# Antibody mutations against UDP-glucose 4-epimerase

The target is UDP-glucose 4-epimerase from Paraburkholderia: MNLSGKVDGDGWTVTACARESGTEFGCLIGTSVAAPDGVVVREFTHDRNFSTPQEAVLDGLKQGMSWVDLTTSNTICAA

The starting antibody Fv, with heavy (H:) and light (L:) chains each numbered sequentially: VH: QVQLVQSGAEVKKPGASVKVSCKAFGYIFTRRRMHWVRQAPGQGLEWVGWIGIRRGRTNYAQKFQGRVTMTRDTSISTAYMELSRLRSDDTAVYYCARDLGLFLAFDIWGQGTMVTVSS VL: DIQMTQSPSSVSASVGDRVTIACRASESVMIMLNWYQQRPGKAPQLLIYASYLLHSGVPSRFSGSGSGTDFTLTINSLQPEDFATYYCQQDWDYPLTFGGGTKLEIK

Structure prediction before any mutation:
């Protein structure tokens, strides 16, 4: 079972799931953001690996939240 | 400094409504959810719900659904919780609390508002 | 709803002691577990979030651990200001739920 984290708020969600990568851990990040024309959903891999699954999840949530913040401010449109 | 300042104590009769205010200072009000948590005298903590300040969306614990309304006024950085059809077991201290953003952990709490419901 | 069970419900200890408080969730909350301290007549204060991360300004004698269903808060070398009630709280699933509390009393 892979360690996971999740959080949701006013019109958005973030999920992070640690993934084993050799002796390290990567993170699969999911985001959703409400937009005028529907829901923008994105799934992507964290750009770094981590020595523990806890660090992978925590940093994954941070990276996912950064994307939600940018999308909410209309800095980045839905990909 | 970051703080939350709540309205004063209220004494209400059963069947009435109460509206508690929570004014935020020292942070970007729209960037964090505002939670409401209550504590009956001598008892533990109970989550009532949260309001997202930017869009005004709410998430209420099911036991309060239909009796609680959370609102906010961004022009004065103030959140509100209204609880209707009060009964004696609603007697509690009601706290507003800001979360961390990434986690629904409450890093800043208001001082609490005692609501007493007595016949 | 995820029920949070704390044990013990109270504990007596002396200044300088090491105390461990347990919190058990009725189903896995992964690492989404937070700890609060509440002194009498005061609002709770955040100690630990994400199971083990120390909130800013909290003394290093506090530590947290655990994942899944079983979590602990440890206080090393108790100080007089540590006699309070401690609550765990999960933020994995709605409704957010607290443990029943553990009162730490002076022996």
């Amino acid at each position: 079972m892979n360690l996971s984290g999740k959080v949701d708020g006013d019109g958005w969600t973030v999920t992070a799931c640690a993934r084993e990568s050799g002796t390290e851990f990567g993170c699969l990040i999911g985001t959703s953001v409400a937009a005028p024309d529907g829901v923008v959903v994105r799934e992507f891999t964290h750009d770094r690996n981590f020595s523990t699954p806890q660090e992978a999840v925590l940093d994954g949530l941070k990276q996912g939240m950064s994307w939600v913040d940018l999308t909410t401010s209309n800095t980045i449109c839905a990909a | 400094q970051v703080q939350l300042v709540q309205s004063g104590a209220e004494v209400k009769k059963p069947g009435a409504s109460v509206k508690v205010s929570c004014k935020a200072f020292g942070y970007i009000f729209t960037r964090r959810r505002m939670h409401w948590v209550r504590q009956a005298p001598g008892q533990g903590l109970e989550w009532v719900g949260w309001i997202g300040i930017r869009r005004g969306r709410t998430n209420y614990a099911q036991k309060f659904q239909g009796r609680v309304t959370m609102t906010r006024d961004t022009s004065i950085s103030t959140a509100y919780m209204e609880l209707s059809r009060l009964r004696s077991d609603d007697t509690a201290v009601y706290y507003c609390a800001r979360d961390l953003g990434l986690f629904l952990a409450f890093d800043i709490w208001g001082q609490g508002t005692m609501v007493t419901v007595s016949s | 709803d995820i029920q949070m069970t704390q044990s013990p419900s109270s504990v007596s200890a002396s200044v300088g002691d090491r105390v461990t408080i347990a919190c058990r969730a009725s189903e896995s909350v992964m690492i989404m577990l937070n700890w609060y301290q509440q002194r009498p007549g005061k609002a709770p204060q955040l100690l630990i979030y994400a199971s083990y991360l120390l909130h800013s300004g909290v003394p290093s004698r506090f530590s947290g651990s655990g994942s899944g269903t079983d979590f602990t808060l440890t206080i090393n070398s108790l100080q007089p200001e540590d006699f309070a009630t401690y609550y765990c709280q999960q933020d994995w699933d709605y409704p957010l739920t607290f443990g029943g509390g553990t009162k730490l009393e002076i022996k």

Every structure and outcome here is a computed prediction, and none comes from measurement.

## Design 1: H:R33N and L:L53D

Together, H:R33N and L:L53D rank far worse than the starting sequence, which remains the working design. In CDR-H1, H:Arg33 hydrogen-bonds to the backbone of target Asp8 and rests against target Trp12, while L:Leu53 in CDR-L2 meets target Leu58. Asparagine may be too short, or aspartate too polar beside a leucine, but the variant has no reliable pose and the effects cannot be separated.

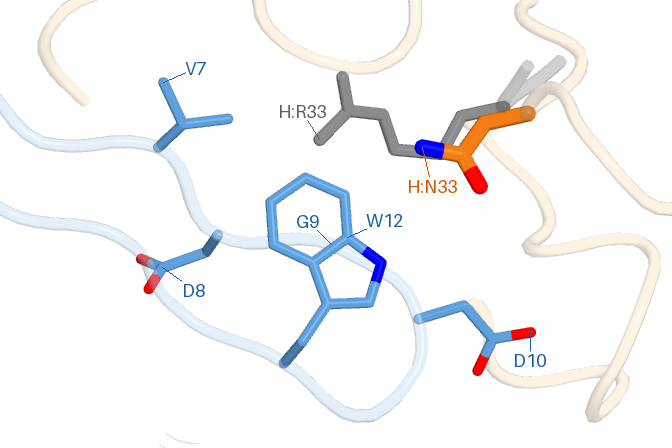
H:R33N near target Asp8 and Trp12, with the old side chain gray, the new one orange and target residues blue. Here and below, any dashes link polar atoms that lie close in one sampled model; only those that persist from model to model count as bonds in the text.

## Design 2: H:L102Y

H:L102Y is predicted to weaken binding greatly. H:Leu102, in CDR-H3, lies against Leu61, Lys62 and Met65 on a target helix. The variant cannot be placed with confidence, possibly because a rigid ring with a polar tip fits this surface less well than leucine.

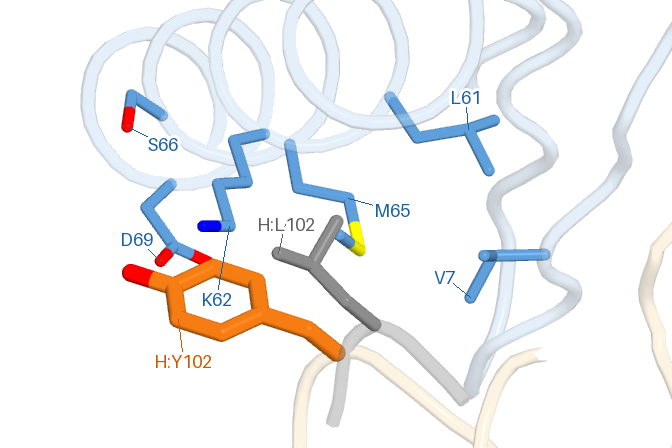
H:L102Y beside target Leu61, Lys62 and Met65.

## Design 3: H:R57N

With H:R57N, the modelled interaction gets much weaker. H:Arg57 in CDR-H2 covers the target loop at Asp10 and Gly11, forming a salt bridge with the aspartate. Asparagine's contacts are uncertain, but losing both reach and positive charge is a plausible cause.

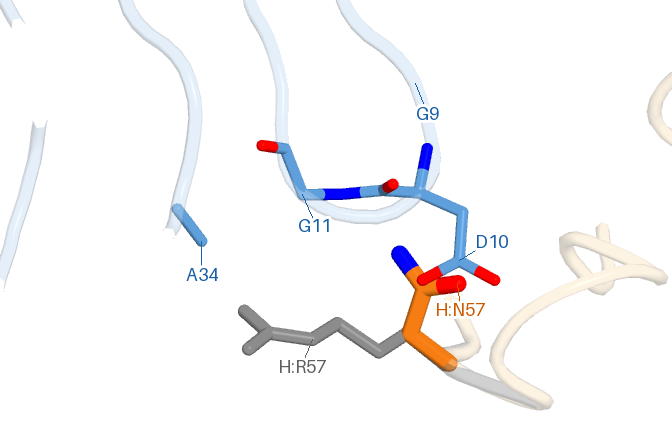
H:R57N overlaid on the working design's pose, near target Asp10 and Gly11.

## Design 4: H:R33Y

The predicted effect of H:R33Y is strongly negative. No dependable pose shows what becomes of arginine's contacts with target Asp8 and Trp12. A stiff aromatic side chain may be unable to reach the target backbone as the flexible, charged arginine does.

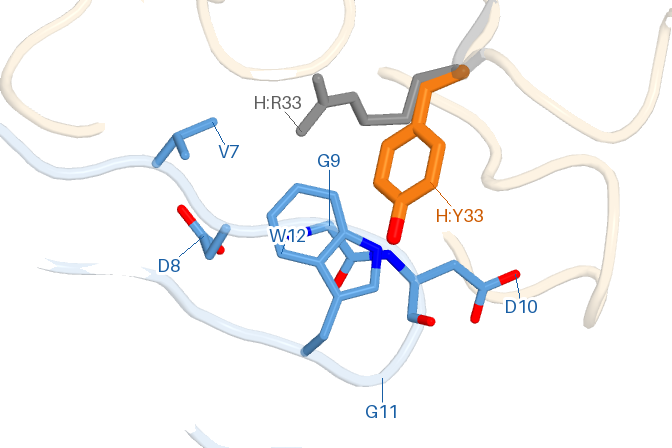
H:R33Y overlaid on the working design's pose, near target Asp8 and Trp12.

## Design 5: H:F103G and L:M30D

The variant carrying H:F103G and L:M30D is predicted to bind far worse. H:Phe103 in CDR-H3 sits against target Leu58 and Leu61, and L:Met30 in CDR-L1 against target Leu3 and Ser4. The new arrangement is unclear, but both mutations remove nonpolar surface, so either could be responsible.

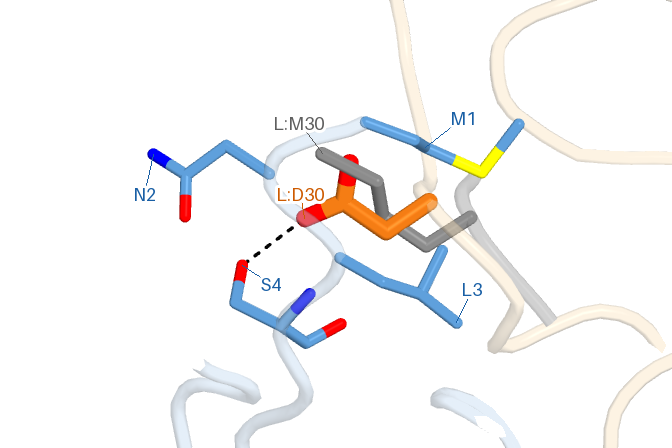
L:M30D beside target Leu3 and Ser4.

## Design 6: L:W92Y

L:W92Y ranks much worse than the working design. L:Trp92 in CDR-L3 stretches along the target strand at Ser4, Gly5 and Lys6, and its backbone hydrogen-bonds to that lysine. Tyrosine's placement is uncertain; although aromatic, it may cover too little of the strand.

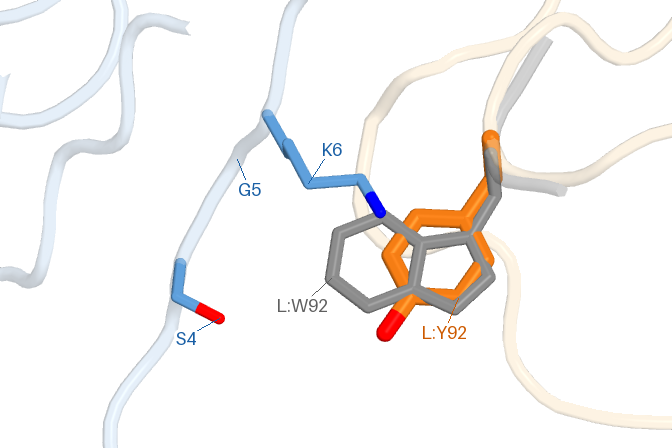
L:W92Y along target Ser4, Gly5 and Lys6.

## Design 7: L:M30D

On its own, L:M30D is predicted to weaken binding sharply. Methionine's packing with target Leu3 and Ser4 gives way to an unsettled pose, perhaps because a carboxylate is costly to bury beside leucine. This mutation could suffice to explain design 5, leaving the effect of H:F103G unknown.

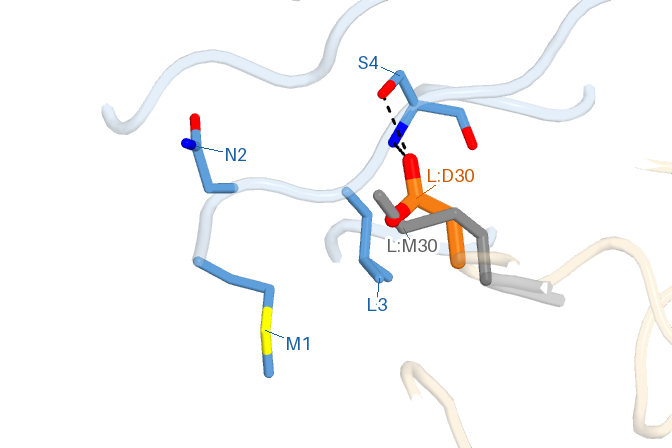
L:M30D with target residues Met1 through Ser4.

## Design 8: L:W92G

The modelled interaction becomes far weaker with L:W92G. Glycine leaves no side chain to cover target Ser4 through Lys6, and no trustworthy pose emerges. Taken with the tyrosine result, this suggests that the broad indole ring matters, since all three residues could offer a backbone hydrogen bond.

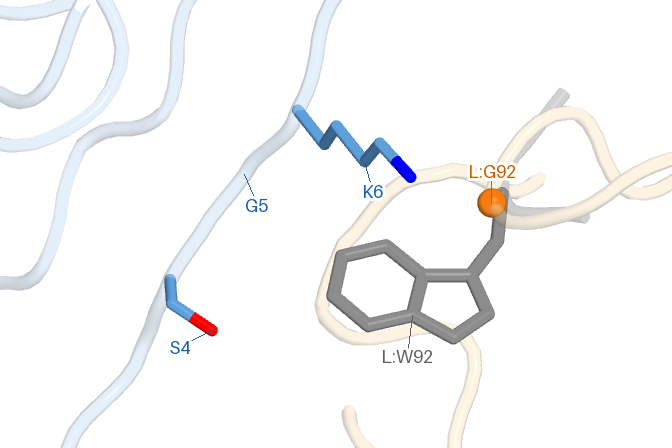
L:W92G along target Ser4, Gly5 and Lys6.

## Design 9: L:M30T

L:M30T ranks worse, though the drop is smaller than with aspartate. Threonine is uncharged but short and branched, and its contacts cannot be assigned. Both results fit the idea that reaching target Leu3 and Ser4 takes a long, nonpolar side chain, with negative charge an added penalty.

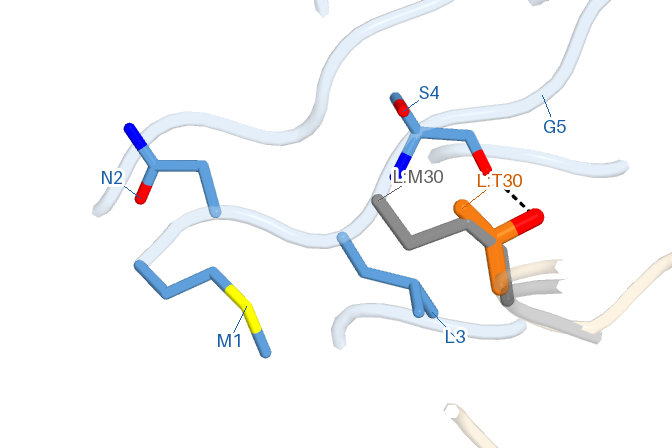
L:M30T near target Leu3, Ser4 and Gly5.

## Design 10: L:D93I

For L:D93I, the predicted effect is large and negative. L:Asp93 in CDR-L3 only grazes target Lys6, and the variant lacks a reliable pose, so contacts do not explain the loss. Aspartate might support the loop's shape or attract the lysine from a distance.

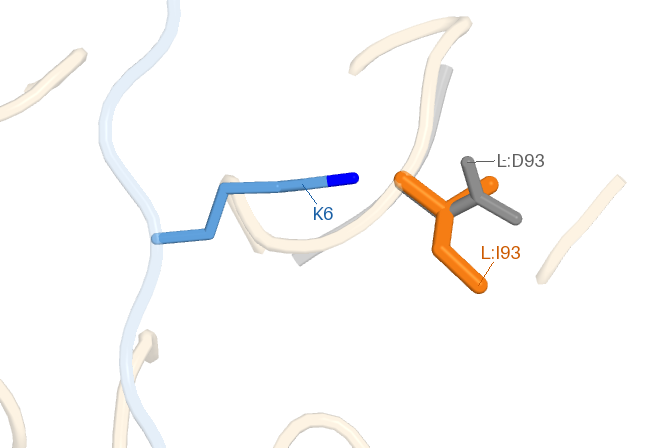
L:D93I near target Lys6.

## Design 11: L:L53F

With L:L53F, the antibody is predicted to bind much worse. L:Leu53 rests on target Leu58, whereas phenylalanine's position is unresolved. Both side chains are hydrophobic, so size or shape is the likelier problem.

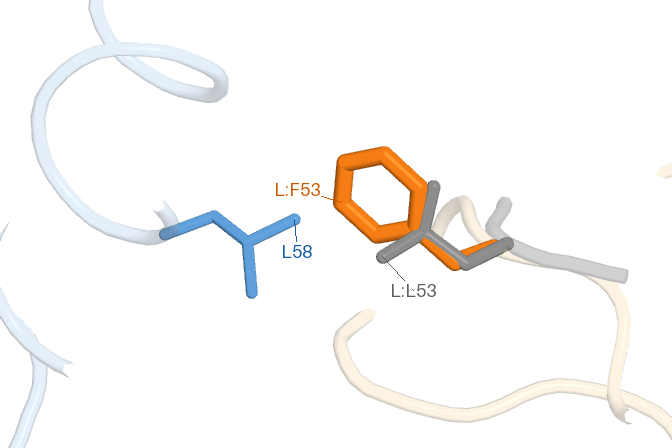
L:L53F beside target Leu58.

## Design 12: H:I53L

H:I53L ranks better and becomes the working design. At this CDR-H2 position, isoleucine and leucine alike make only marginal contact with target Asp10, which does not account for the gain. Moving the side chain's branch away from the backbone may help the loop settle.

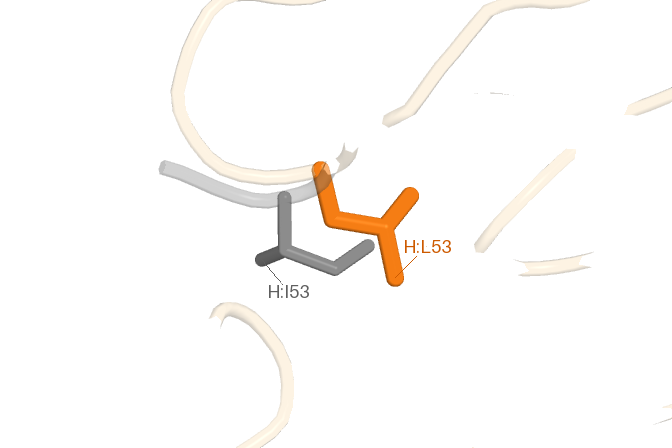
H:I53L, with no target residue close enough to be drawn.

## Design 13: H:R33K

Added to H:I53L, H:R33K is predicted to strengthen binding and is kept. In the preceding working design, H:Arg33 hydrogen-bonds to the backbone of target Asp8. Lysine preserves that bond and also packs against target Gly9, while the backbone of H:Arg54 gains a hydrogen bond to target Asp10. Unlike asparagine or tyrosine, lysine remains flexible and positive, and its smaller tip may let the target fit more closely.

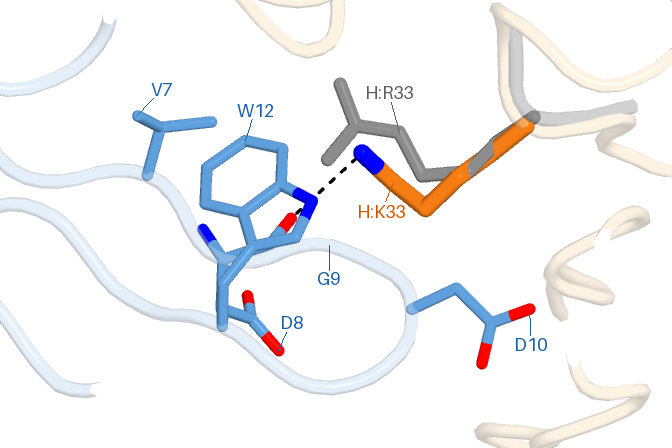
H:R33K near target Asp8, Gly9 and Asp10.

## Design 14: L:I31R

L:I31R makes the modelled interaction much weaker than in the working design. L:Ile31 in CDR-L1 bridges target Leu3 and Leu58. Arginine yields no convincing pose, probably because it brings a long, charged group into a nonpolar spot.

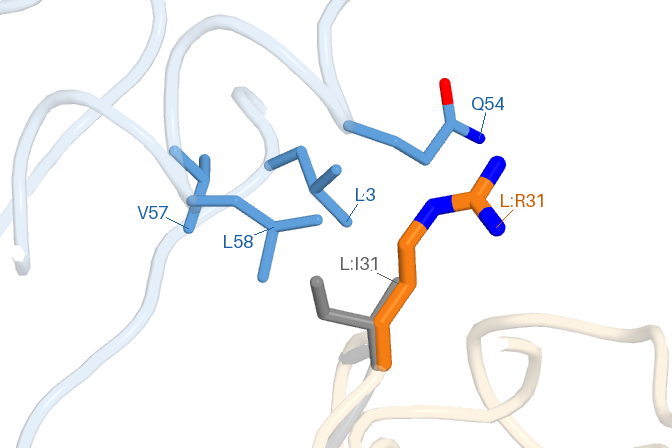
L:I31R overlaid on the working design's pose, near target Leu3 and Leu58.

## Design 15: H:G52R

H:G52R has a strongly negative predicted effect. H:Gly52 in CDR-H2 just brushes target Asp10, and arginine's contacts are undetermined. Although a positive charge could complement that aspartate, there may simply be no room for a large side chain.

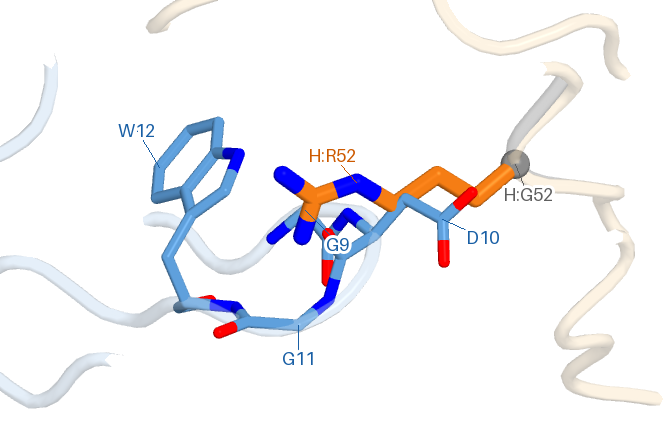
H:G52R overlaid on the working design's pose, near target Gly9 through Trp12.

## Design 16: H:R57N and L:Y52F

Combining H:R57N with L:Y52F gives a design that ranks far worse. In the working design, H:Arg57 lies against target Asp10 and hydrogen-bonds to it through its own backbone, while L:Tyr52 in CDR-L2 contacts target Gln54 and Leu58. The variant's pose is unreliable. H:R57N alone ranks far worse in design 3, so it may explain this result, and the value of the tyrosine hydroxyl stays unknown.

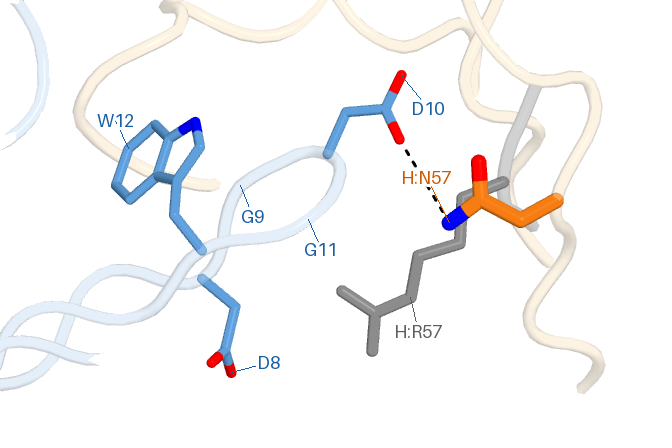
H:R57N near target Gly9, Asp10 and Gly11.

## Design 17: H:M34I and L:M32Q

With H:M34I and L:M32Q, the antibody is predicted to bind better, and both mutations join the working design. L:Met32 in CDR-L1 only skims target Gly5 and Lys6, whereas glutamine hydrogen-bonds to the backbone of that lysine. Meanwhile, L:Trp92 loses its packing against target Ser4. Neither H:Met34 nor H:Ile34, in CDR-H1, touches the target consistently. An amide suits an exposed strand backbone, making the new bond a plausible explanation, but neither mutation is tested alone.

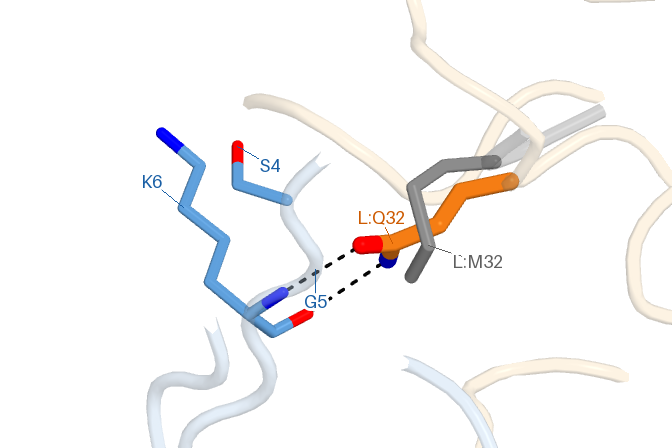
L:M32Q beside target Ser4, Gly5 and Lys6.

## The resulting design

The best design overall is design 17, which carries H:R33K, H:M34I, H:I53L and L:M32Q. It ranks far better than the start, and its interface is predicted with confidence.

Its sequence is: VH: QVQLVQSGAEVKKPGASVKVSCKAFGYIFTRRKIHWVRQAPGQGLEWVGWIGLRRGRTNYAQKFQGRVTMTRDTSISTAYMELSRLRSDDTAVYYCARDLGLFLAFDIWGQGTMVTVSS VL: DIQMTQSPSSVSASVGDRVTIACRASESVMIQLNWYQQRPGKAPQLLIYASYLLHSGVPSRFSGSGSGTDFTLTINSLQPEDFATYYCQQDWDYPLTFGGGTKLEIK

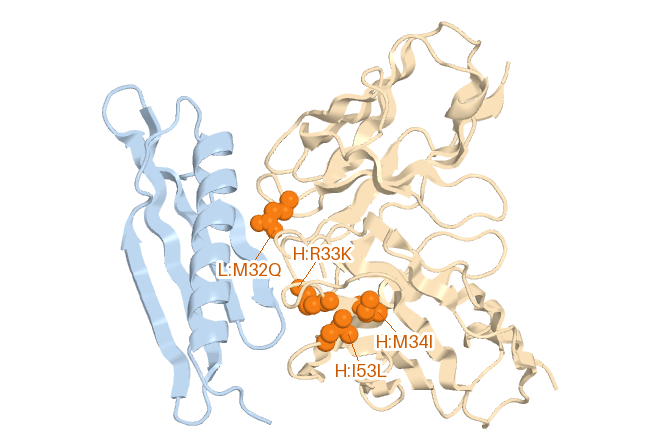
The whole complex, with the target pale blue, the antibody pale orange and side chains that differ from the start as orange spheres.

## What this target wants from a binder

Along the target strand and loop from Lys6 to Gly11, the predictions favor hydrogen-bond partners with suitable reach. L:Gln32 and H:Lys33 meet the target backbone, L:Tyr94 bonds to target Asp8, and the backbone from H:Arg54 to H:Arg57 holds target Asp10, with H:Trp50 packed alongside. Lysine is preferred at H:33, arginine at H:57, glycine at H:52 and leucine at H:53.

On the target helix and around target Leu3, the models favor nonpolar side chains of fitting size: leucine at H:102 and L:53, isoleucine at L:31 and methionine at L:30. Nearby, target Gly5 and Lys6 suit the broad ring of L:Trp92. H:Phe103 and L:Tyr52 also cover the helix, and H:Arg31 forms a salt bridge with target Asp69, though their individual contributions are untested.

The predictions argue against placing charges beside the target's leucines, swapping the contacting leucines for aromatic rings, and shrinking L:Met30, L:Trp92 or H:Arg57. They also favor keeping H:Gly52 and L:Asp93, where even a faint contact does not make a residue safe to replace.